The target is the DUF5067 domain-containing protein from Furfurilactobacillus siliginis, possibly one domain of it: MTVALLVTVVILTGCGQQNNSSHQHKAVPKQTQPQSVTFTKQTLKTTQGTIKLGTPRLVASALPNRQQFLIPYTFHNTSKKQLVPDDTWTKYISATQAGQSLTTGSLSITGGNSDTDNDAINDSVSPVDAGQTKTVGAMYKVNPTAGPVTLIVKAHQKIIGKLPLPLPAN

The starting binder is a nanobody, numbered sequentially along the chain: QVQLVESGGALVQPGGSLRLSCAASGFTISGGHLRWYRQAPGKEREWVAGMYVNGGSPSYEDSVKGRFTISRDDARNTVYLQMNSLKPEDTAVYYCNVFDFNHYWGQGTQVTVSS

A model of the two together, with the target as the first chain:
């Protein structure tokens, strides 16, 4: 008597199918759909961790003609093992600018303007315990006049997201 | 000519010890985060140990705590991993990583723990 109402819906579905038989034999196992990796609303959910993007900014570089593009993010470790946020980032995310692949940035020898930026970069390469969340950062060397930085998110050899990030105005 | 070269991997019996070395050339390790990773057959590479610029004590993956010790010798520009009480599940290719302004990776050294 319990879920028989779904069976009556089947009866009413006049699709030429007699589904009285709620013996659609079961919930289909998810075996043909692996645990999905998704990128929506600036949030990357993976099988081991969740990355939520923060607001990017330009920071000073040790090189006089370059600025670095700092992308803060939270990393939530959803696994049962210690994980390093940057390992998850580099597994799924790459960056381009004007069609050119970007490399990781250098810290300025004068530092960023805050200890928070230095801590975020250092913490991105340190372990996060199971179930914990940490605010960290990714950094790229950029040309400040070559237009937006585009993040490319890939999973299973397929692009699942592209996110253009505008450079802050001068 | 920037290079990291791991050495010291060997076949050992369970309970044995090994010391891995990672020699850097073309850059200095002194300002970088120092890390060891391993990759067992058929598995993804996983973090094992790290010694961090702004951190206090070194950090270790739970299964190696108390058995493995990361260290450095800045004069020799070398990172070490002392591995004691080795177990068959420690069998892997071990890679060192130095993160300074760039990620530097070695090519790995094979450790096999088997009777």
């Amino acid at each position: 008597m319990t879920v028989a109402l779904l069976v009556t819906v089947v009866i009413l579905t006049g699709c030429g199918q007699q589904n009285n038989s709620s013996h659609q034999h079961k919930a289909v196992p998810k075996q043909t759909q692996p645990q999905s990796v998704t990128f929506t609303k600036q949030t990357l959910k993976t099988t081991q961790g969740t990355i939520k993007l923060g607001t990017p900014r330009l920071v000073a570089s040790a090189l006089p003609n370059r600025q670095q593009f700092l992308i803060p993010y939270t990393f939530h470790n959803t696994s049962k093992k210690q994980l390093v946020p940057d390992d998850t980032w580099t597994k799924y995310i790459s960056a381009t600018q004007a069609g050119q692949s970007l490399t990781t940035g250098s810290l300025s020898i004068t530092g960023g303007n805050s200890d928070t930026d230095n801590d975020a970069i250092n913490d991105s390469v340190s372990p996060v315990d199971a179930g914990q969340t940490k605010t960290v950062g990714a950094m790229y060397k950029v040309n400040p006049t070559a237009g937006p930085v585009t993040l490319i998110v890939k999973a299973h050899q397929k692009i699942i997201g592209k996110l253009p990030l505008p450079l802050p105005a001068n | 000519q920037v290079q990291l070269v791991e050495s010291g991997g060997a076949l050992v019996q369970p309970g044995g010890s090994l010391r891995l070395s990672c020699a850097a050339s073309g850059f200095t390790i002194s300002g970088g985060h120092l890390r060891w990773y391993r990759q067992a057959p058929g598995k993804e590479r996983e973090w094992v140990a790290g010694m961090y610029v702004n951190g206090g004590s070194p950090s270790y993956e739970d299964s190696v705590k108390g058995r493995f010790t990361i260290s450095r010798d800045d004069a020799r520009n070398t990172v070490y991993l002392q591995m004691n009480s080795l177990k068959p599940e420690d069998t892997a290719v071990y890679y060192c990583n130095v993160f300074d302004f760039n990620h530097y990776w070695g090519q790995g050294t094979q450790v096999t723990v088997s009777s």

All structures and binding outcomes here are computed, and none has been tested in the laboratory.

## Mutant 1: R35F

R35F replaced Arg35, in CDR1, with phenylalanine, and is predicted to be very harmful. The baseline, meaning the best design so far, was still the starting nanobody. There, Arg35 lay against Val125 of the target. With Phe35 the model found no placement it could trust, so there are no new contacts to read. A plausible reason is that a bulky, rigid aromatic ring suits this spot poorly, even beside a nonpolar valine. The baseline stayed as it was.

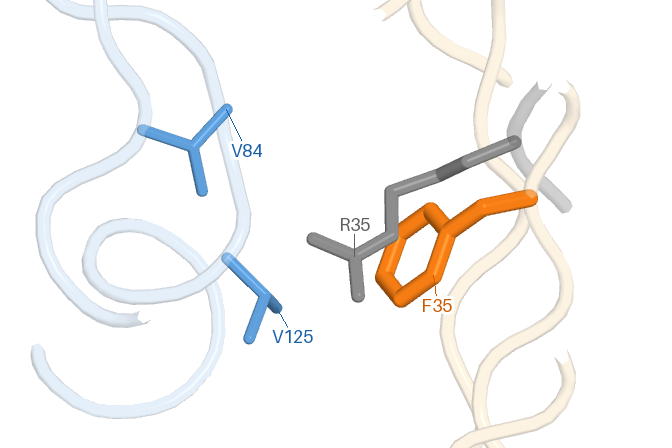
Binder edit R35F near target residues Val84 and Val125, with the old side chain in gray, the new one in orange and the target in blue. Throughout, dashed lines are the polar contacts of just the one model drawn; the text counts only contacts that most of the models share.

## Mutant 2: Y52L

Y52L put leucine in place of Tyr52 in CDR2, and predicted binding was about unchanged. In the baseline, the Tyr52 side chain hydrogen-bonded to the backbone of target Val125 and rested against Val125 and Ser126. Leu52 cannot make a side-chain hydrogen bond, and it kept only light contact with target Asn122, Val125 and Ser126. Those losses would have led one to expect a lower rank, so the contacts do not explain the tie. The edit was not carried forward.

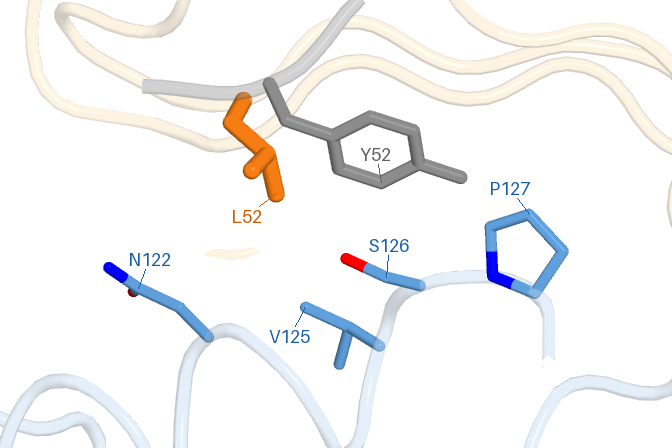
Binder edit Y52L near target residues Asn122, Val125, Ser126 and Pro127.

## Mutant 3: R35M/Y52Q

This mutant changed both positions at once, Arg35 to methionine and Tyr52 to glutamine, and it ranked far worse than the baseline. Before the edits, Arg35 touched target Val125, while Tyr52 held the Val125 backbone and also leaned on Ser126. Afterward, neither new residue had a reliable modeled position. Glutamine is polar but lacks tyrosine's aromatic ring, which may have cost contact with Val125. Still, the pair was tested together, so the blame cannot be divided. The baseline did not change.

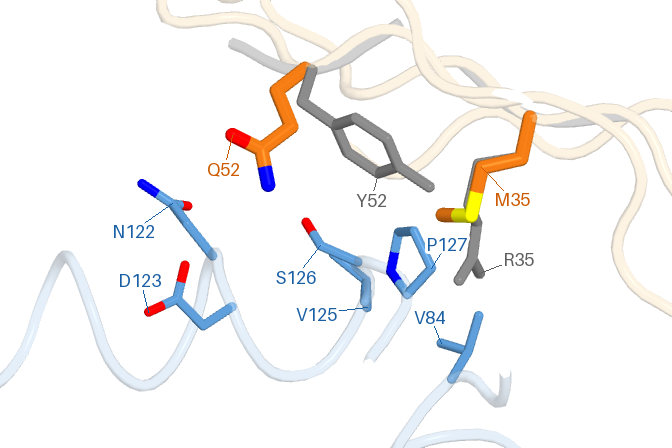
Binder edits R35M and Y52Q, laid onto the earlier design's pose, near target residues Val84, Asn122, Asp123, Val125, Ser126 and Pro127.

## Mutant 4: G55K/F101L

G55K/F101L introduced a lysine in CDR2 and exchanged phenylalanine for leucine in CDR3; predicted binding was far stronger. Yet the local contacts were modest. Gly55 had no steady target contact, and Lys55 only grazed Ser126. Phe101 had rested on Ser106, whereas Leu101 touched it lightly. The whole modeled pose also shifted, but these contacts do not explain so large a gain, and neither edit can claim it alone. Both were carried forward into the new baseline.

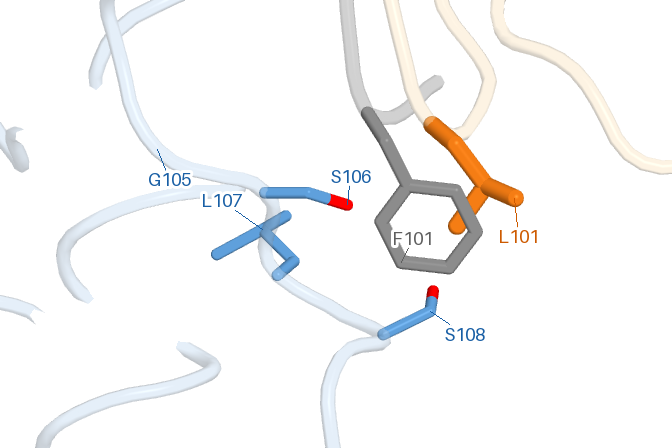
Binder edit F101L near target residues Gly105, Ser106, Leu107 and Ser108.

## Mutant 5: R35A

R35A trimmed Arg35 to alanine and is predicted to be harmless, ranking level with the baseline. In the new baseline, the Arg35 side chain hydrogen-bonded to the backbone of target Val125 as well as lying against it. Ala35 had no steady target contact, and Tyr52 lost its own hydrogen bond to the Val125 backbone. In exchange, Asn54 gained a hydrogen bond to target Asp123, and Phe99 came to rest on Ile121. These gains may have offset the losses. The baseline kept Arg35.

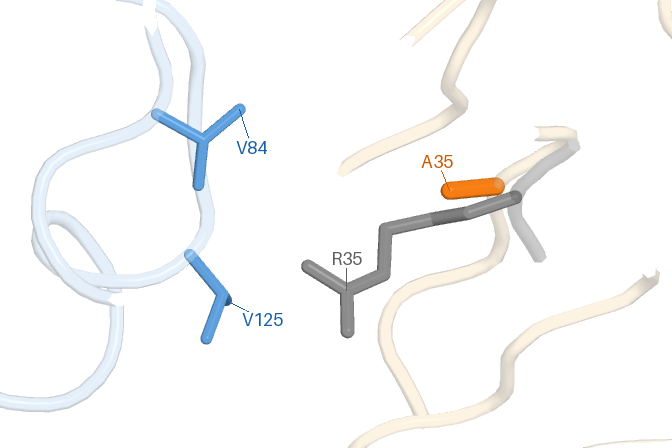
Binder edit R35A near target residues Val84 and Val125.

## Mutant 6: R35W

Here Arg35 became tryptophan, and predicted binding was far weaker. The arginine's hydrogen bond to the Val125 backbone and its contact with that residue had no dependable replacement, because the model could not place Trp35 with confidence. Since alanine was tolerated at the same position, losing arginine's contacts is probably not the whole story; the size of the aromatic ring system may matter more. The edit was dropped.

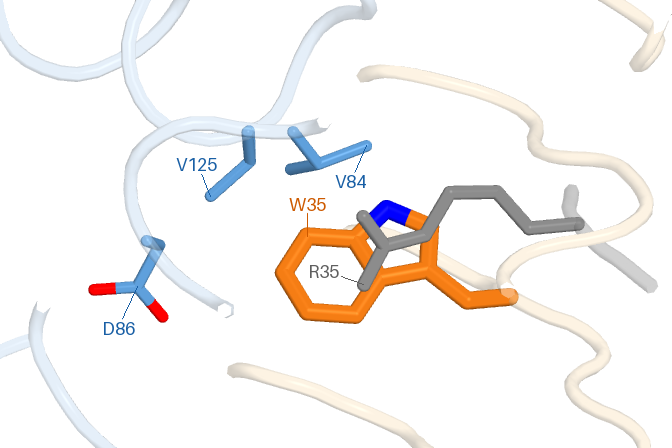
Binder edit R35W near target residues Val84, Asp86 and Val125.

## Mutant 7: R35L/F99L

R35L/F99L placed leucine in both CDR1 and CDR3, and is predicted to diminish binding greatly. Arg35 had bonded to and rested on target Val125, and Phe99 had pressed against the same valine. Neither leucine was confidently placed. Leucine is nonpolar but not aromatic, so at position 99 it may have been a poorer partner than phenylalanine. With two edits made together, that remains a guess. The baseline was unchanged.

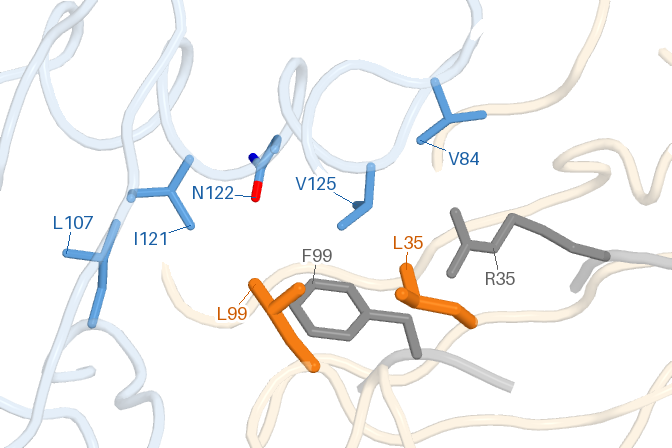
Binder edits R35L and F99L near target residues Val84, Leu107, Ile121, Asn122 and Val125.

## Mutant 8: D100L/L101F/N102D

Three neighboring CDR3 residues changed in this mutant: Asp100 to leucine, Leu101 back to phenylalanine, and Asn102 to aspartate. It ranked better than the baseline. Asp100 had made no steady contact; Leu100 shared a backbone-to-backbone hydrogen bond with target Leu107. Phe101 lightly touched Thr104, Gly105 and Ser106, where Leu101 had reached only Ser106, and Asp102 brushed Thr104. Asn54 also gained a hydrogen bond to Asp123. The added contacts may account for the gain, though no single edit was isolated. All three were carried forward.

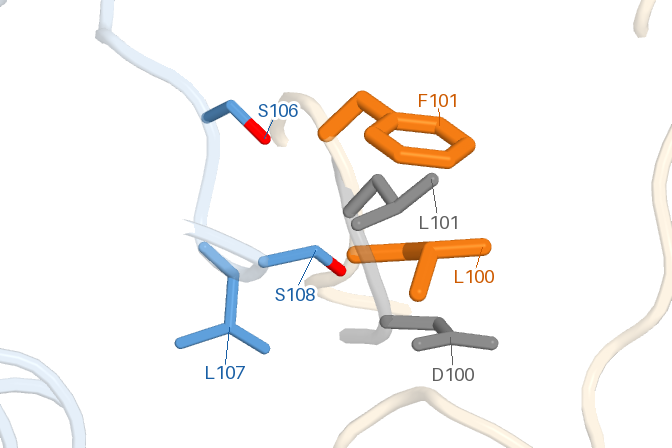
Binder edits D100L and L101F near target residues Ser106, Leu107 and Ser108.

## Mutant 9: H33Y/F101Y

H33Y/F101Y set tyrosine at one position in CDR1 and another in CDR3, and it is predicted to be very harmful. In the baseline, His33 hydrogen-bonded to target Asn122 and sat against Leu107, Asn122 and Val125, while Phe101 made only light contact with Thr104, Gly105 and Ser106. No trustworthy pose emerged with the two tyrosines. His33 had more contacts to lose, and the larger tyrosine may not fit among them, but the edits were not separated. Neither was kept.

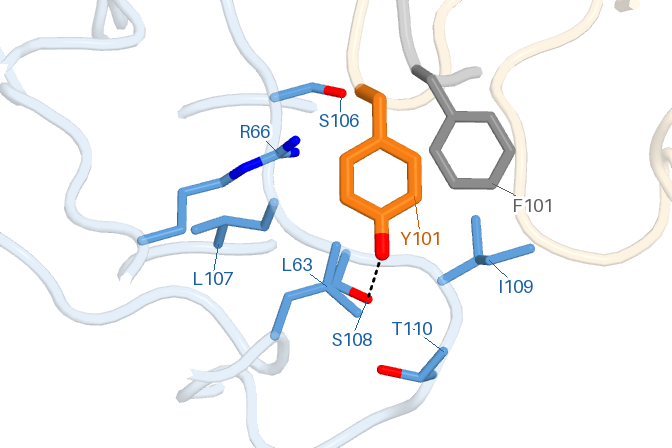
Binder edit F101Y near target residues Leu63, Arg66, Ser106, Leu107, Ser108, Ile109 and Thr110.

## Mutant 10: F99Y

F99Y exchanged Phe99 in CDR3 for tyrosine, and predicted binding was stronger. Phe99 had rested on target Leu107 and Val125. Tyr99 kept both contacts, added Thr104, and its side chain formed a hydrogen bond to the backbone of Gly105. The likely reason is that tyrosine retains the aromatic ring while adding a polar hydroxyl group. As a single edit, it can take the credit for the predicted gain. Tyr99 joined the baseline.

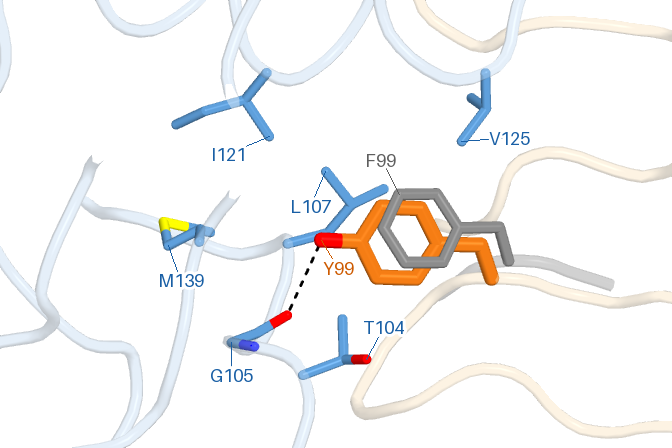
Binder edit F99Y near target residues Thr104, Gly105, Leu107, Ile121, Val125 and Met139.

## Mutant 11: K55R/Y99F

This mutant paired K55R in CDR2 with Y99F, which restored the earlier phenylalanine in CDR3. It ranked worse. Arg55 did gain contact with target Pro127 and a side-chain hydrogen bond to its backbone, where Lys55 had only skimmed Asp123 and Ser126. But Phe99 lost the hydrogen bond to the Gly105 backbone and the contacts with Thr104 and Leu107, touching Ile121 and Val125 instead. Some contacts from Asn54, Ser59 and Leu100 disappeared too. The missing hydroxyl probably contributed, although K55R was not tested alone. The baseline stood.

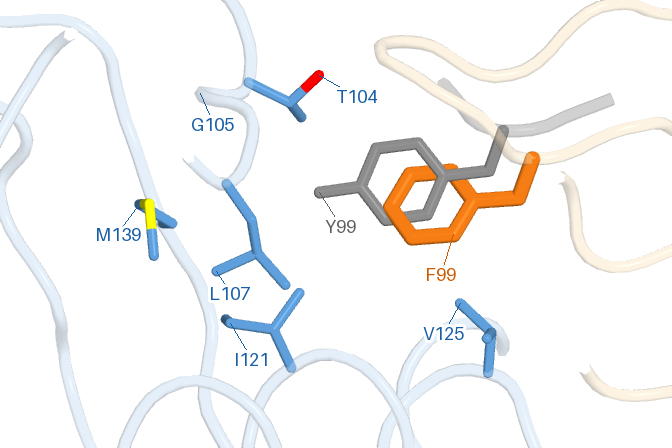
Binder edit Y99F near target residues Thr104, Gly105, Leu107, Ile121, Val125 and Met139.

## Mutant 12: R35Q/Y52K/Y99V

R35Q/Y52K/Y99V altered one residue in each CDR, and predicted binding was far weaker. Arg35 and Tyr52 had both hydrogen-bonded to the backbone of target Val125, and Tyr99 had done so to that of Gly105; all three had also rested on Val125. None of the replacements was placed reliably. Losing two aromatic rings from a largely nonpolar contact area may have hurt, but three simultaneous edits leave the main cause open. None was carried forward.

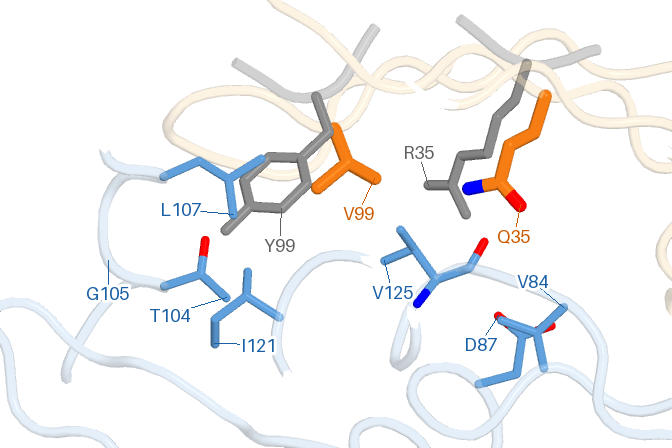
Binder edits R35Q and Y99V near target residues Val84, Asp87, Thr104, Gly105, Leu107, Ile121 and Val125.

## Mutant 13: Y52L/N54R

Both edits in Y52L/N54R fell in CDR2, and together they are predicted to be very harmful. Leu52 still rested on target Val125 and Ser126, but lost Pro127 and the hydrogen bond to the Val125 backbone. Asn54 had touched Asn122 and hydrogen-bonded to Asp123; Arg54 merely brushed Asn118. Contacts from Ser59, Tyr60 and His103 vanished as well. The longer arginine may have fitted poorly where asparagine had been, since Y52L alone had been harmless in the starting design. That comparison used a different baseline, so it is only a clue. Tyr52 and Asn54 stayed.

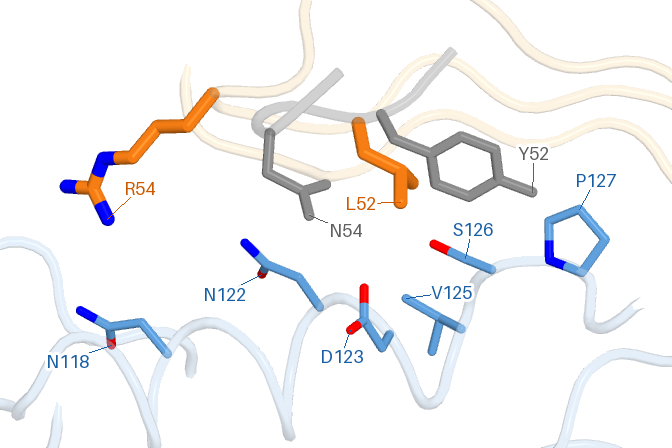
Binder edits Y52L and N54R near target residues Asn118, Asn122, Asp123, Val125, Ser126 and Pro127.

## Mutant 14: Y99H/D102E/H103D

Y99H/D102E/H103D changed three CDR3 residues and ranked worse than the baseline. His99 hydrogen-bonded to target Ser106 and touched Ser106 and Val125, but gave up Thr104, Leu107 and the Gly105 backbone. Glu102 lost the light contact Asp102 had made with Thr103 and Thr104. His103 had hydrogen-bonded to Asp86; Asp103 instead sat near it with the same negative charge. That repulsion probably contributed, though its share cannot be isolated. The baseline remained in place.

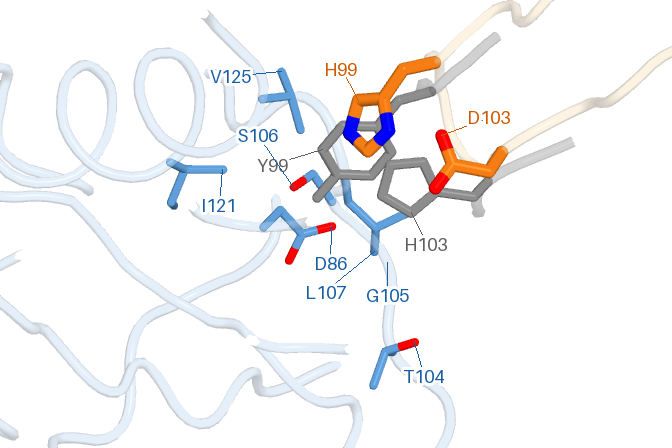
Binder edits Y99H and H103D near target residues Asp86, Thr104, Gly105, Ser106, Leu107, Ile121 and Val125.

## Mutant 15: Y52I/Y99M

Y52I/Y99M substituted nonpolar, non-aromatic residues for tyrosines in CDR2 and CDR3, and is predicted to diminish binding greatly. Ile52 touched target Asn122 and Val125, and Met99 touched Val125, but the tyrosines' hydrogen bonds to the backbones of Val125 and Gly105 were gone. Arg35 and Asn54 lost hydrogen bonds too. New contacts, including Phe101 against Leu63, did not compensate. Isoleucine and methionine lack the hydroxyl group needed to replace the tyrosines' bonds, a likely part of the loss. Neither edit was kept.

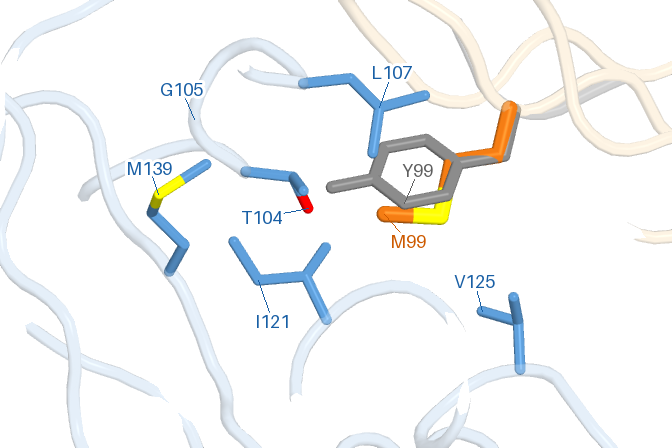
Binder edit Y99M near target residues Thr104, Gly105, Leu107, Ile121, Val125 and Met139.

## Mutant 16: G31A/G32T/L100R

G31A/G32T/L100R modified two CDR1 glycines and one CDR3 leucine, and predicted binding was weaker. Gly31 and Gly32 had each made slight contact with target Leu107, and both contacts vanished. Arg100 grazed Ser106 and Ile109 but lost the backbone-to-backbone hydrogen bond with Leu107. Tyr99 also lost its bond to the Gly105 backbone. Asp102 gained a salt bridge with Lys141, which evidently did not make up the difference. The lost contacts fit the result, but do not show which edit mattered most. The baseline was retained.

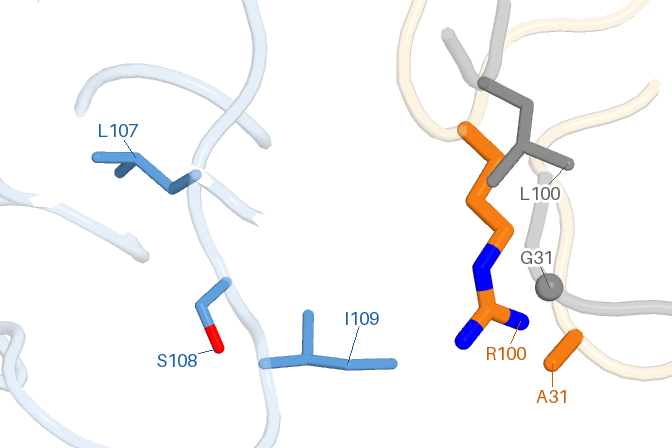
Binder edits G31A and L100R near target residues Leu107, Ser108 and Ile109.

## The best design

The best design was the F99Y mutant, which differs from the start by G55K/F99Y/D100L/N102D and is predicted to bind far more strongly: QVQLVESGGALVQPGGSLRLSCAASGFTISGGHLRWYRQAPGKEREWVAGMYVNKGSPSYEDSVKGRFTISRDDARNTVYLQMNSLKPEDTAVYYCNVYLFDHYWGQGTQVTVSS

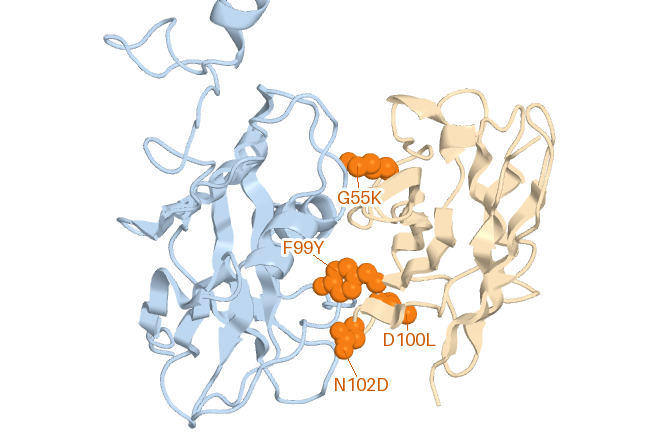
The whole final complex, with the target in pale blue, the binder in pale orange and the side chains that differ from the start as orange spheres.

## What this target wants from a binder

The predictions favor a binder that covers the nonpolar patch around target Leu107, Val125 and Pro127 while hydrogen-bonding to the polar groups and backbone around it. Position 99 offers the clearest lesson: it wants tyrosine, an aromatic ring with a hydroxyl group. Phenylalanine ranked lower in the direct comparison, and every later replacement belonged to a losing mutant.

Position 35 tolerates arginine or alanine, but phenylalanine and tryptophan are each predicted to be very harmful there. Tyrosine is the safest choice at position 52. Leucine alone was neutral in the starting design, while other replacements appeared only in losing combinations. Keeping His33 and Asn54 is also sensible, because they reach Asn122 and Asp123, though their replacements were never tested alone.

In CDR3, His103 suits acidic Asp86, and an added negative charge there is best avoided. Leu100 contributes through its backbone, so the value of its side chain is uncertain. Lys55 came with a large predicted gain that its slight contacts do not explain. At position 101, leucine and phenylalanine each arrived in an improving mutant, so neither is clearly preferred.

Framework residues Glu44 and Glu46 form salt bridges with target Lys91 and Lys81, and Tyr37 hydrogen-bonds to Asp87. None of them was varied, so keeping them is a reasonable precaution rather than a tested rule.